The target is a TIGR03668 family PPOX class F420-dependent oxidoreductase from a Nitrososphaerota archaeon.

Target sequence: MFRGDNPVLLLNEEAESYLRTKERGFLATMGKEGPTVIPVCFAYESGKIYSAIDRKPKSGRELARVKNIKKNPRVAFILDTYSDDWRRLSYLLVHGKASLVREPSEEGRAKELLLSKYPQYRWLGLDGSRTIRVTIESLKFWKFQPEASPG

Starting minibinder sequence: QRRRREEMEELYDQLREAISQIRKLRESDDDNEEQNDFKAFMLMHKLQRLMRQLMRLLRAEGGGGGEEALEEIFRRLDEEDDRHHHQ

Backbone model:
Amino acid sequence: MFRGDNPVLLLNEEAESYLRTKERGFLATMGKEGPTVIPVCFAYESGKIYSAIDRKPKSGRELARVKNIKKNPRVAFILDTYSDDWRRLSYLLVHGKASLVREPSEEGRAKELLLSKYPQYRWLGLDGSRTIRVTIESLKFWKFQPEASPG
Amino acid sequence: QRRRREEMEELYDQLREAISQIRKLRESDDDNEEQNDFKAFMLMHKLQRLMRQLMRLLRAEGGGGGEEALEEIFRRLDEEDDRHHHQ
């Protein structure tokens, strides 16, 4: 059960396992000119989703999702499993609030989680990167459930 | 087996290429930050898939654990990275 501002619809073991194991998710943010949706790598711990943003370009130009969450922290995040085997269909839809991580200890932990999940960050580096935190406020998890057998 | 080793060397070549492309995108100072970010994301997942393929081949050949196979991949890539920096 989350603390703070969370009327969490219900975070269960299946939803947490999904968040820990799925390798890509889609983050939706709201900008002045409308929504933006982009795939991200992410890691999960204790009701929070972390995604790294490559270090700022030399020009100083900012990515839309960073501009968006600064103006409107409300976000959606979705994971899904698609398969020709219907029994494996599932999705997880999250609503929450996003911000850039400011606390050094939280930044370090988020980077540890990302490195563990995506070893390729060892080559590409996370030094100088920034981290978006989504604090989960609600989620819906659905998976295909076959009908009960007759008889 | 010789075919397995040839397959691994091809995978290492693909890994090196993908890393080089991501580094070029990160060093780019053009006006395409959003597109470059998306390209880098796609290449990140290509790297992940290639690493998994290499891990499977390394574990099958040597019988070692996953950590040892991953460290071998890092070792091979670090050697190539050092050569590029010296050129």
């Amino acid at each position: 059960m989350f603390r703070g501002d969370n009327p969490v619809l219900l975070l269960n073991e299946e939803a947490e396992s999904y968040l820990r194991t799925k390798e890509r998710g889609f983050l939706a943010t709201m900008g002045k000119e409308g929504p933006t949706v982009i795939p991200v790598c992410f890691a999960y711990e204790s009701g929070k989703i972390y995604s790294a943003i490559d270090r700022k370009p030399k020009s100083g130009r900012e990515l839309a999702r960073v501009k968006n969450i600064k103006k409107n922290p409300r976000v959606a995040f979705i994971l899904d499993t698609y398969s020709d085997d219907w029994r494996r269909l599932s999705y997880l839809l999250v609503h929450g609030k996003a911000s850039l991580v400011r606390e050094p200890s939280e930044e370090g932990r988020a980077k540890e989680l990302l490195l563990s999940k995506y070893p390729q960050y060892r080559w590409l580096g996370l030094d100088g990167s920034r981290t978006i935190r989504v604090t989960i406020e609600s989620l819906k998890f659905w998976k295909f459930q076959p009908e009960a057998s007759p008889g | 087996q010789r075919r397995r080793r040839e397959e691994m060397e091809e995978l290492y070549d693909q890994l090196r290429e993908a890393i080089s492309q991501i580094r070029k995108l990160r060093e780019s100072d053009d006006d395409n930050e959003e597109q470059n970010d998306f390209k880098a994301f796609m290449l990140m997942h290509k790297l992940q898939r290639l690493m998994r393929q290499l891990m499977r081949l390394l574990r099958a050949e040597g019988g070692g654990g996953g950590e040892e196979a991953l460290e071998e991949i890092f070792r091979r890539l670090d050697e190539e990275d050092d050569r590029h920096h010296h050129q």

All structures and outcomes here are computed rather than measured, with each effect judged by comparing predicted interfaces.

## Step 1: Positions 19 and 77

In the modelled complex, the Ile19Val/Leu77Arg variant binds about as favorably as the baseline, which for now is the starting design. Ile19 in the binder's first helix and Leu77 in its third both rest against target Trp123, and so do their replacements. Valine is simply shorter, and arginine has an aliphatic stem that can lie against an aromatic ring. Neither mutation is kept.

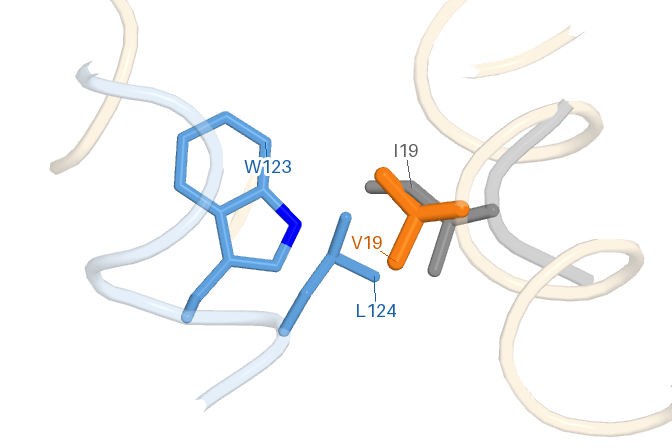
Ile19Val near target Trp123 and Leu124, with the old side chain in gray, the new one in orange and target residues in blue. In every panel, a dashed line is a polar contact in that particular model; only those that persist from model to model count as bonds in the text.

## Step 2: Positions 19 and 47

In this binder, Ile19Leu/Leu47Val is predicted to boost binding. Ile19 touches only target Trp123, whereas Leu19 also reaches Leu124, perhaps because leucine branches farther from the backbone. In the second helix, Val47 retains the contact with target Gln120, and the neighboring binder residue Gln48 gains hydrogen bonds to Gln120 and the target's Lys117 backbone. Either mutation could be responsible, and both enter the baseline.

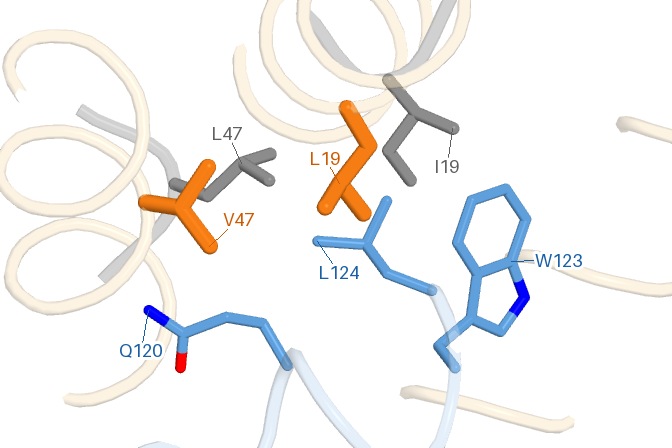
Ile19Leu/Leu47Val with target Gln120, Trp123 and Leu124.

## Step 3: Positions 26 and 28

If Arg26Lys/Ser28Ala is made, the binder is expected to bind about equally well. Arg26, in the first helix, forms a salt bridge with target Asp54 and hydrogen bonds to the backbone of target Leu124 and Gly125. Lysine keeps the salt bridge alone, which suggests that the charge matters more than those bonds. Loop residue Ser28 only grazes target Arg55, so alanine has little to lose. The baseline stands.

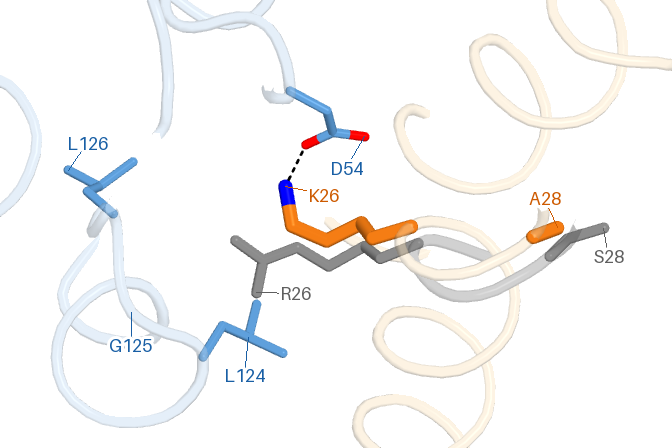
Arg26Lys/Ser28Ala with target Asp54, Leu124 and Gly125.

## Step 4: Positions 31 and 48

For Asp31Tyr/Gln48Arg, the predicted outcome is a loss of engagement. Tyrosine removes the salt bridge between the binder's loop and target Arg61. At position 48, arginine still bonds to the target's Lys117 backbone but lacks glutamine's hydrogen bonds to target Glu23 and Gln120. An amide both donates and accepts hydrogen bonds, which may suit this site better than a long donor. Either mutation could carry the cost, and both are dropped.

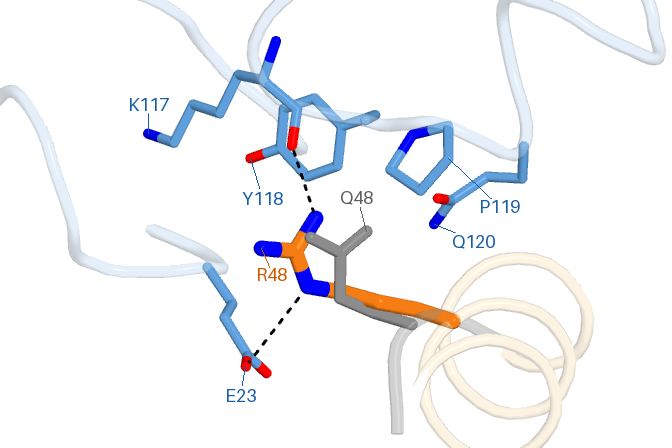
Gln48Arg among target Glu23, Lys117, Tyr118 and Gln120.

## Step 5: Positions 31 and 37

With Asp31Tyr/Asp37Trp, computed affinity falls below the baseline. Tyr31 now leans on target Asp54 instead of pairing with Arg61. Trp37, in the second helix, lies against target Arg65 and bonds to the Pro39 backbone, but cannot replace aspartate's salt bridge to Arg65. Binder Glu34 also loses its hold on target Leu63 and Ala64. Aromatic rings appear to be poor substitutes for acids beside these arginines, and the pair is discarded.

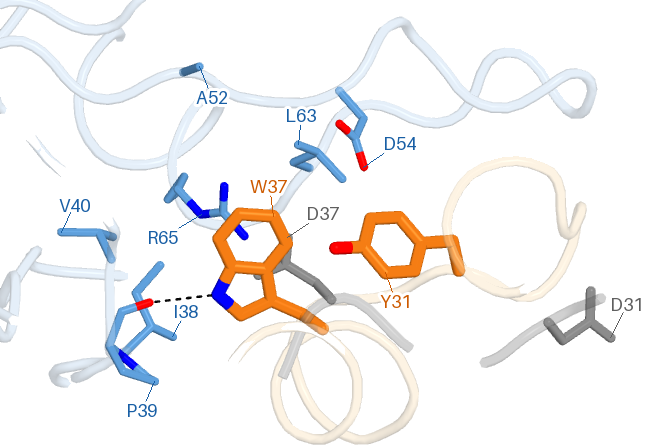
Asp31Tyr/Asp37Trp near target Pro39, Asp54, Leu63 and Arg65.

## Step 6: Positions 19, 26, 34 and 37

The Leu19Tyr/Arg26Glu/Glu34Lys/Asp37Leu variant is modelled to bind far less favorably than the baseline. Its placement on the target is too uncertain to read, so we reason from the old contacts. Glu26 would face the like charge of target Asp54, Lys34 would bring positive charge near an arginine-rich stretch, and Leu37 cannot pair with target Arg65. Tyr19 might also crowd target Trp123. Any of these could contribute, and none is kept.

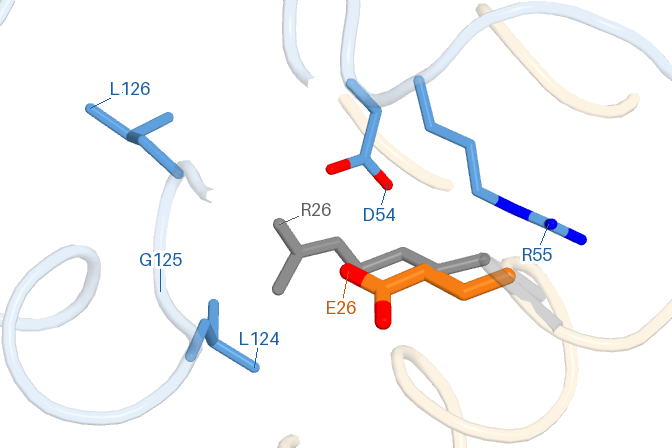
Arg26Glu near target Asp54, Arg55 and Leu124, with the variant laid onto the earlier design's pose.

## Step 7: Positions 37 and 48

Asp37Glu/Gln48Glu reduces predicted binding. Glu37 preserves the contacts with target Leu63 and Arg65, although nearby binder Glu34 loses its own. Glu48 has glutamine's shape, but it places a negative charge beside target Glu23 and gives up the hydrogen bonds to that residue, Gln120 and the Lys117 backbone. Repulsion and the missing donor are the likelier explanation. The baseline is unchanged.

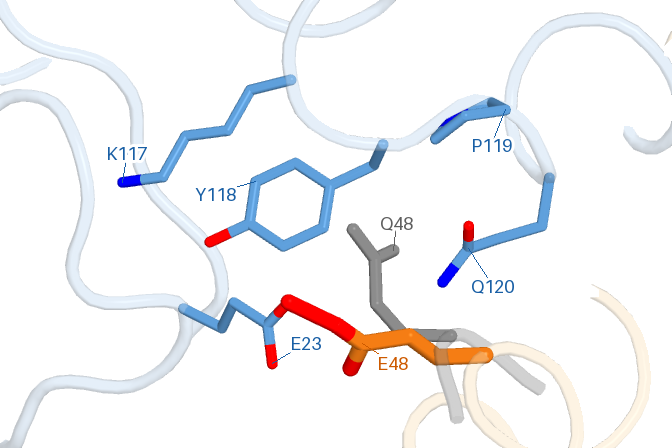
Gln48Glu among target Glu23, Lys117 and Gln120.

## Step 8: Positions 22, 26, 70 and 74

Given Ile22Leu/Arg26Asn/Leu70Phe/Phe74Leu, the binder is expected to bind far worse. Leu22 still meets target Leu124, and Phe70 still meets target Pro119. Neutral Asn26, however, has no salt bridge to target Asp54. In the third helix, Phe74 covers target Pro119, Arg122 and Trp123, while leucine reaches only Arg122. The lost charge fits the pattern of steps 3 and 6, though the lost packing may add to it. All four are dropped.

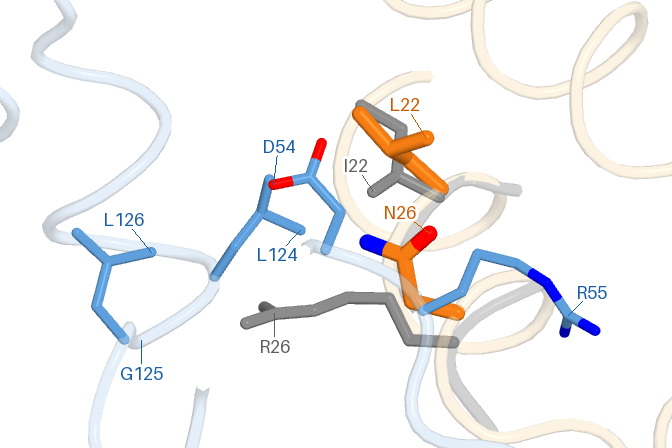
Ile22Leu/Arg26Asn with target Asp54, Arg55 and Leu124.

## Step 9: Positions 23, 28, 48 and 78

The computed outcome of Arg23Leu/Ser28Glu/Gln48Asn/Asp78Ile is essentially no change. Leu23 extends arginine's contact with target Trp123 to Leu124, Glu28 stays at the fringe, and Ile78 gives up a hydrogen bond to Trp123. Asn48 loses most of glutamine's contacts but still bonds to target Glu23. A neutral amide may be enough there, unless the added packing masks a cost. Nothing carries forward.

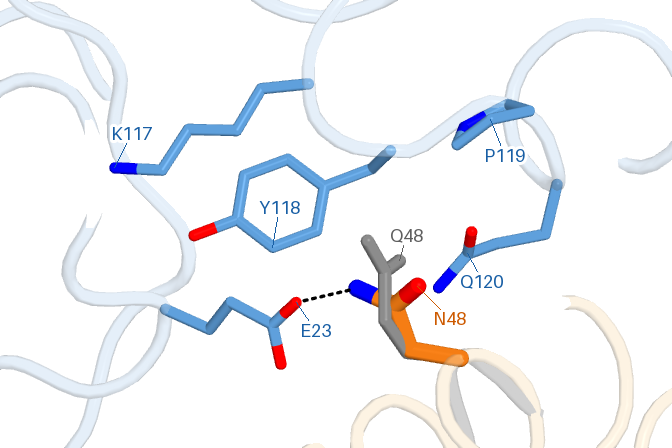
Gln48Asn near target Glu23, Lys117 and Gln120.

## Step 10: Positions 22 and 23

With Ile22Lys/Arg23Asp, predicted affinity stays about level. Lysine's carbon chain takes over isoleucine's contact with target Leu124, while the short Asp23 loses touch with target Trp123. Binder Met44, Val47 and Met51 pick up contacts with this hydrophobic pair and may compensate. Both first-helix positions seem tolerant, but the baseline stays as it is.

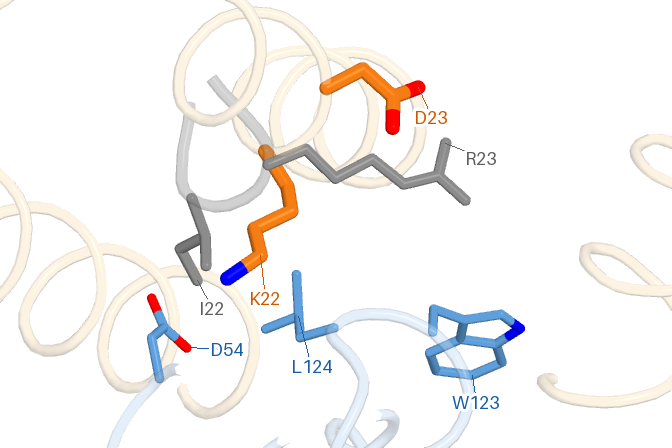
Ile22Lys/Arg23Asp with target Asp54, Trp123 and Leu124.

## Step 11: Positions 29 and 70

In the predicted complex, Asp29Trp/Leu70Ile binds about as well as the baseline. Loop residue Asp29 touches target Lys58 and pairs with Arg61, whereas tryptophan lies against Arg55 instead. Binder Glu33 takes over Glu34's contacts with target Leu63 and Ala64, and Ile70 keeps the contact with target Pro119. The loop and adjoining helix seem able to trade partners without net gain, and neither mutation is adopted.

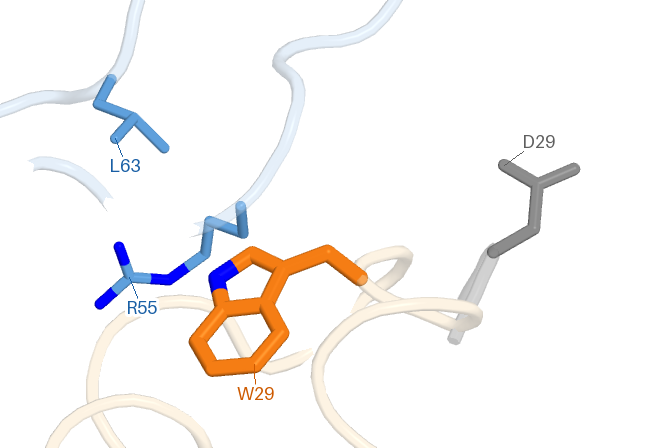
Asp29Trp near target Arg55 and Leu63, with the old binder laid onto the new pose.

## Step 12: Positions 26, 28, 45 and 51

Arg26Lys/Ser28Ala/His45Met/Met51Leu strengthens predicted binding. Lys26 again keeps the salt bridge to target Asp54, and Ala28 makes no lasting contact. In the second helix, His45 only brushes target Glu23 and Arg24, while flexible Met45 settles against Glu23. Leu51 covers target Pro119 and Gln120, as methionine did.

The first two mutations made no clear difference in step 3, so the gain probably involves Met45, Leu51 or both, perhaps through a closer fit. All four join the baseline.

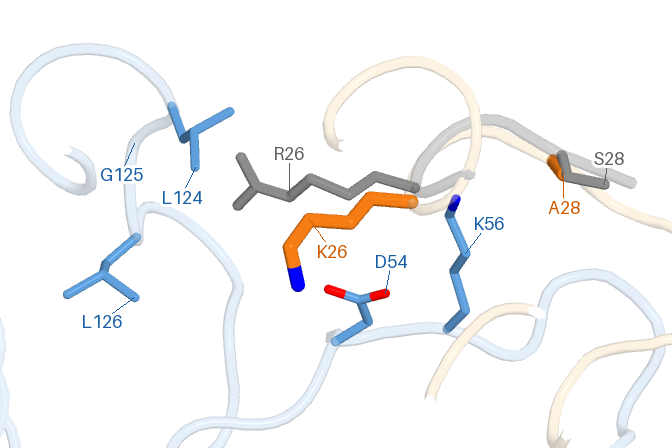
Arg26Lys/Ser28Ala with target Asp54, Lys56 and Leu124.

## Step 13: Positions 74 and 81

If Phe74Leu/Asp81Met is introduced, the binder should bind about equally well by prediction. Leu74 retains target Arg122 and Trp123 but no longer reaches Pro119 or Gln120. Farther along the third helix, Met81 contacts Trp123 where aspartate had no stable partner, possibly offsetting the loss. Leucine at 74 is thus tolerable in this setting, which adds weight to Asn26 as the suspect in step 8. The baseline stands.

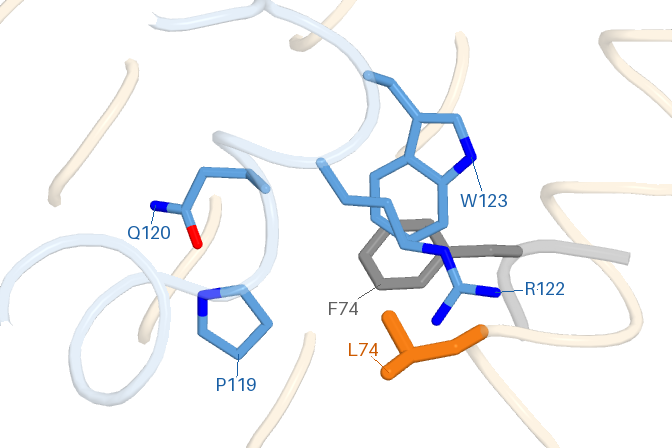
Phe74Leu with target Pro119, Gln120, Arg122 and Trp123.

## Step 14: Positions 41 and 47

For Phe41Tyr/Val47Gln, the modelled result is weaker engagement. Phe41, in the second helix, sits against target Arg24, Pro39, Val40 and Cys41. Tyrosine keeps the last three and hydrogen bonds to Arg24, while Gln47 still touches target Gln120. Binder Met45 loses target Glu23, and Leu51 loses Pro119. Added polarity or bulk at either position may disturb the seating of this helix. Both mutations are dropped.

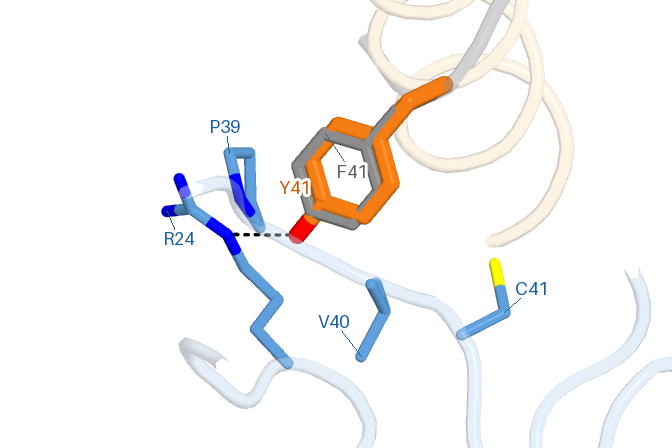
Phe41Tyr against target Arg24, Pro39, Val40 and Cys41.

## Step 15: Positions 23, 26, 34 and 70

Arg23Lys/Lys26Arg/Glu34Ile/Leu70Arg roughly retains the baseline's computed affinity. Lys23 lies along target Trp123 and Leu124, and Arg70 preserves the contact with target Pro119. Arg26 trades the salt bridge for hydrogen bonds to the backbone of target Asp54, Leu124 and Gly125, so a basic residue seems to have more than one way to fit here. Ile34 gives up target Leu63 and Ala64 with no evident net cost. None is kept.

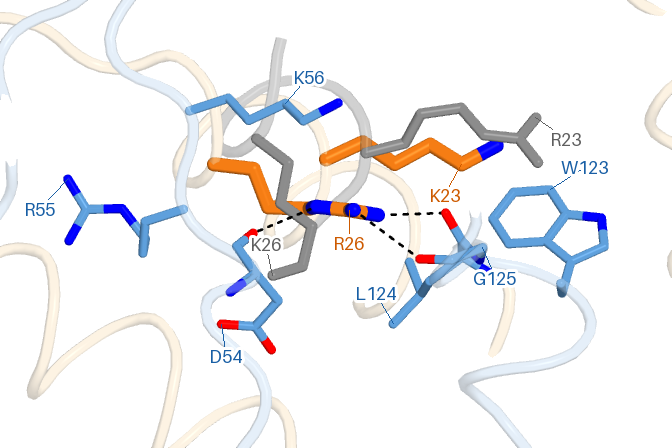
Arg23Lys/Lys26Arg with target Asp54, Trp123, Leu124 and Gly125.

## Step 16: Positions 23, 51, 67 and 74

The Arg23Phe/Leu51Arg/Glu67Leu/Phe74Gln variant is modelled to bind about as favorably as the baseline. Phe23 shifts from target Trp123 to Leu124, and Leu67 forfeits a salt bridge to target Arg122. Gln74 replaces broad aromatic packing with a hydrogen bond to Trp123. Arg51 keeps target Pro119, reaches Trp123 and bonds to Gln120. Gains and losses around this target helix may cancel, and the baseline is retained.

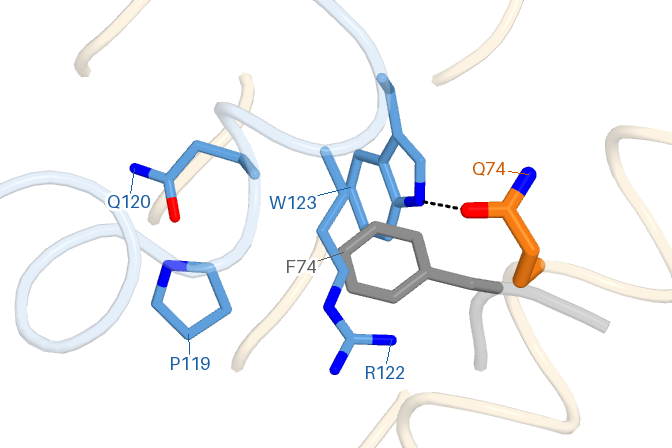
Phe74Gln near target Pro119, Arg122 and Trp123.

## Step 17: Positions 31 and 41

In this binder, Asp31Gly/Phe41Ile leaves predicted binding about the same. Gly31 cannot pair with target Arg61, so the loss of that salt bridge alone may not explain steps 4 and 5. Ile41 holds target Pro39 and Val40 but releases Arg24 and Cys41, while binder Met42 gains a contact with Pro39. Nonpolar character seems more important at 41 than an aromatic ring. Neither mutation carries forward.

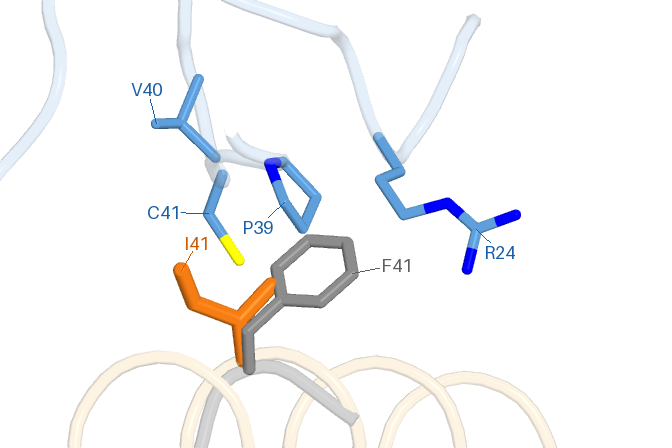
Phe41Ile with target Arg24, Pro39, Val40 and Cys41.

## Step 18: Positions 19, 29, 31 and 48

If Leu19Val/Asp29Ser/Asp31Glu/Gln48Arg is made, the binder is predicted to bind worse. Val19 keeps target Trp123 and Leu124, but Ser29 and Glu31 both lose salt bridges to target Arg61. Arg48 gains a salt bridge to target Glu23 while losing the hydrogen bond to Gln120. As in step 4, arginine at 48 comes together with a weakened loop, so the two causes cannot be separated. The variant is discarded.

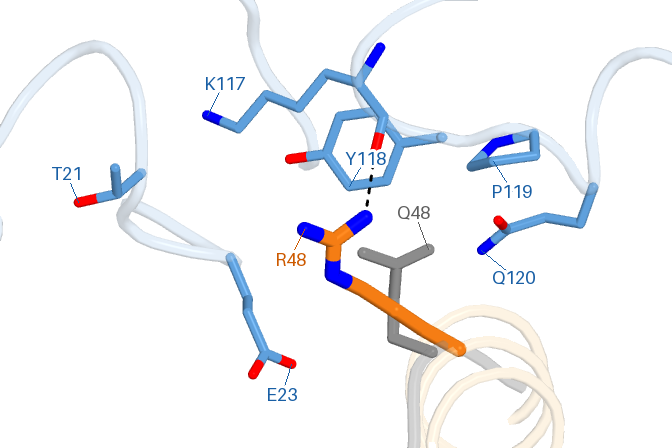
Gln48Arg among target Glu23, Lys117, Tyr118 and Gln120.

## What the target wants

The best design is the baseline from step 12. It carries Ile19Leu/Arg26Lys/Ser28Ala/His45Met/Leu47Val/Met51Leu, has a confidently modelled interface, and is predicted to bind far better than the starting design.

Final sequence: QRRRREEMEELYDQLREALSQIRKLKEADDDNEEQNDFKAFMLMMKVQRLLRQLMRLLRAEGGGGGEEALEEIFRRLDEEDDRHHHQ

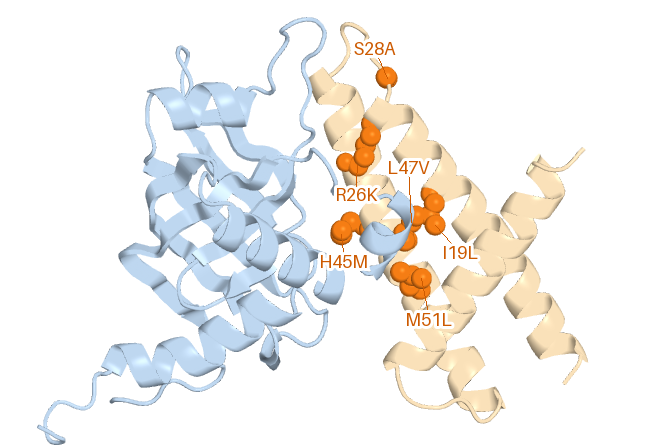
The final complex, with the target in pale blue, the binder in pale orange and side chains that differ from the start as orange spheres.

Since every step combines mutations, preferences at single positions are inferences. The predictions favor nonpolar packing from the binder's first two helices: leucine at 19 against target Trp123 and Leu124, phenylalanine or isoleucine at 41 over target Pro39 and Val40, and methionine at 45 against target Glu23. Met44, Val47 and Leu51 surround target Gln120. The third helix covers target Pro119 and Trp123 but tolerates varied side chains, as does binder position 23.

Among polar contacts, the predictions favor lysine or arginine at 26 near target Asp54, and a neutral amide at 48 beside target Glu23. They also favor keeping Asp37 opposite target Arg65, with several acids among binder positions 29, 31 and 33 facing target Arg61.

The changes to avoid are those found only in variants with weaker predicted binding. Chief among them are loss of the positive charge at 26, either charge at 48, replacement of Asp37, tyrosine at 31, and the polar combination of Tyr41 with Gln47.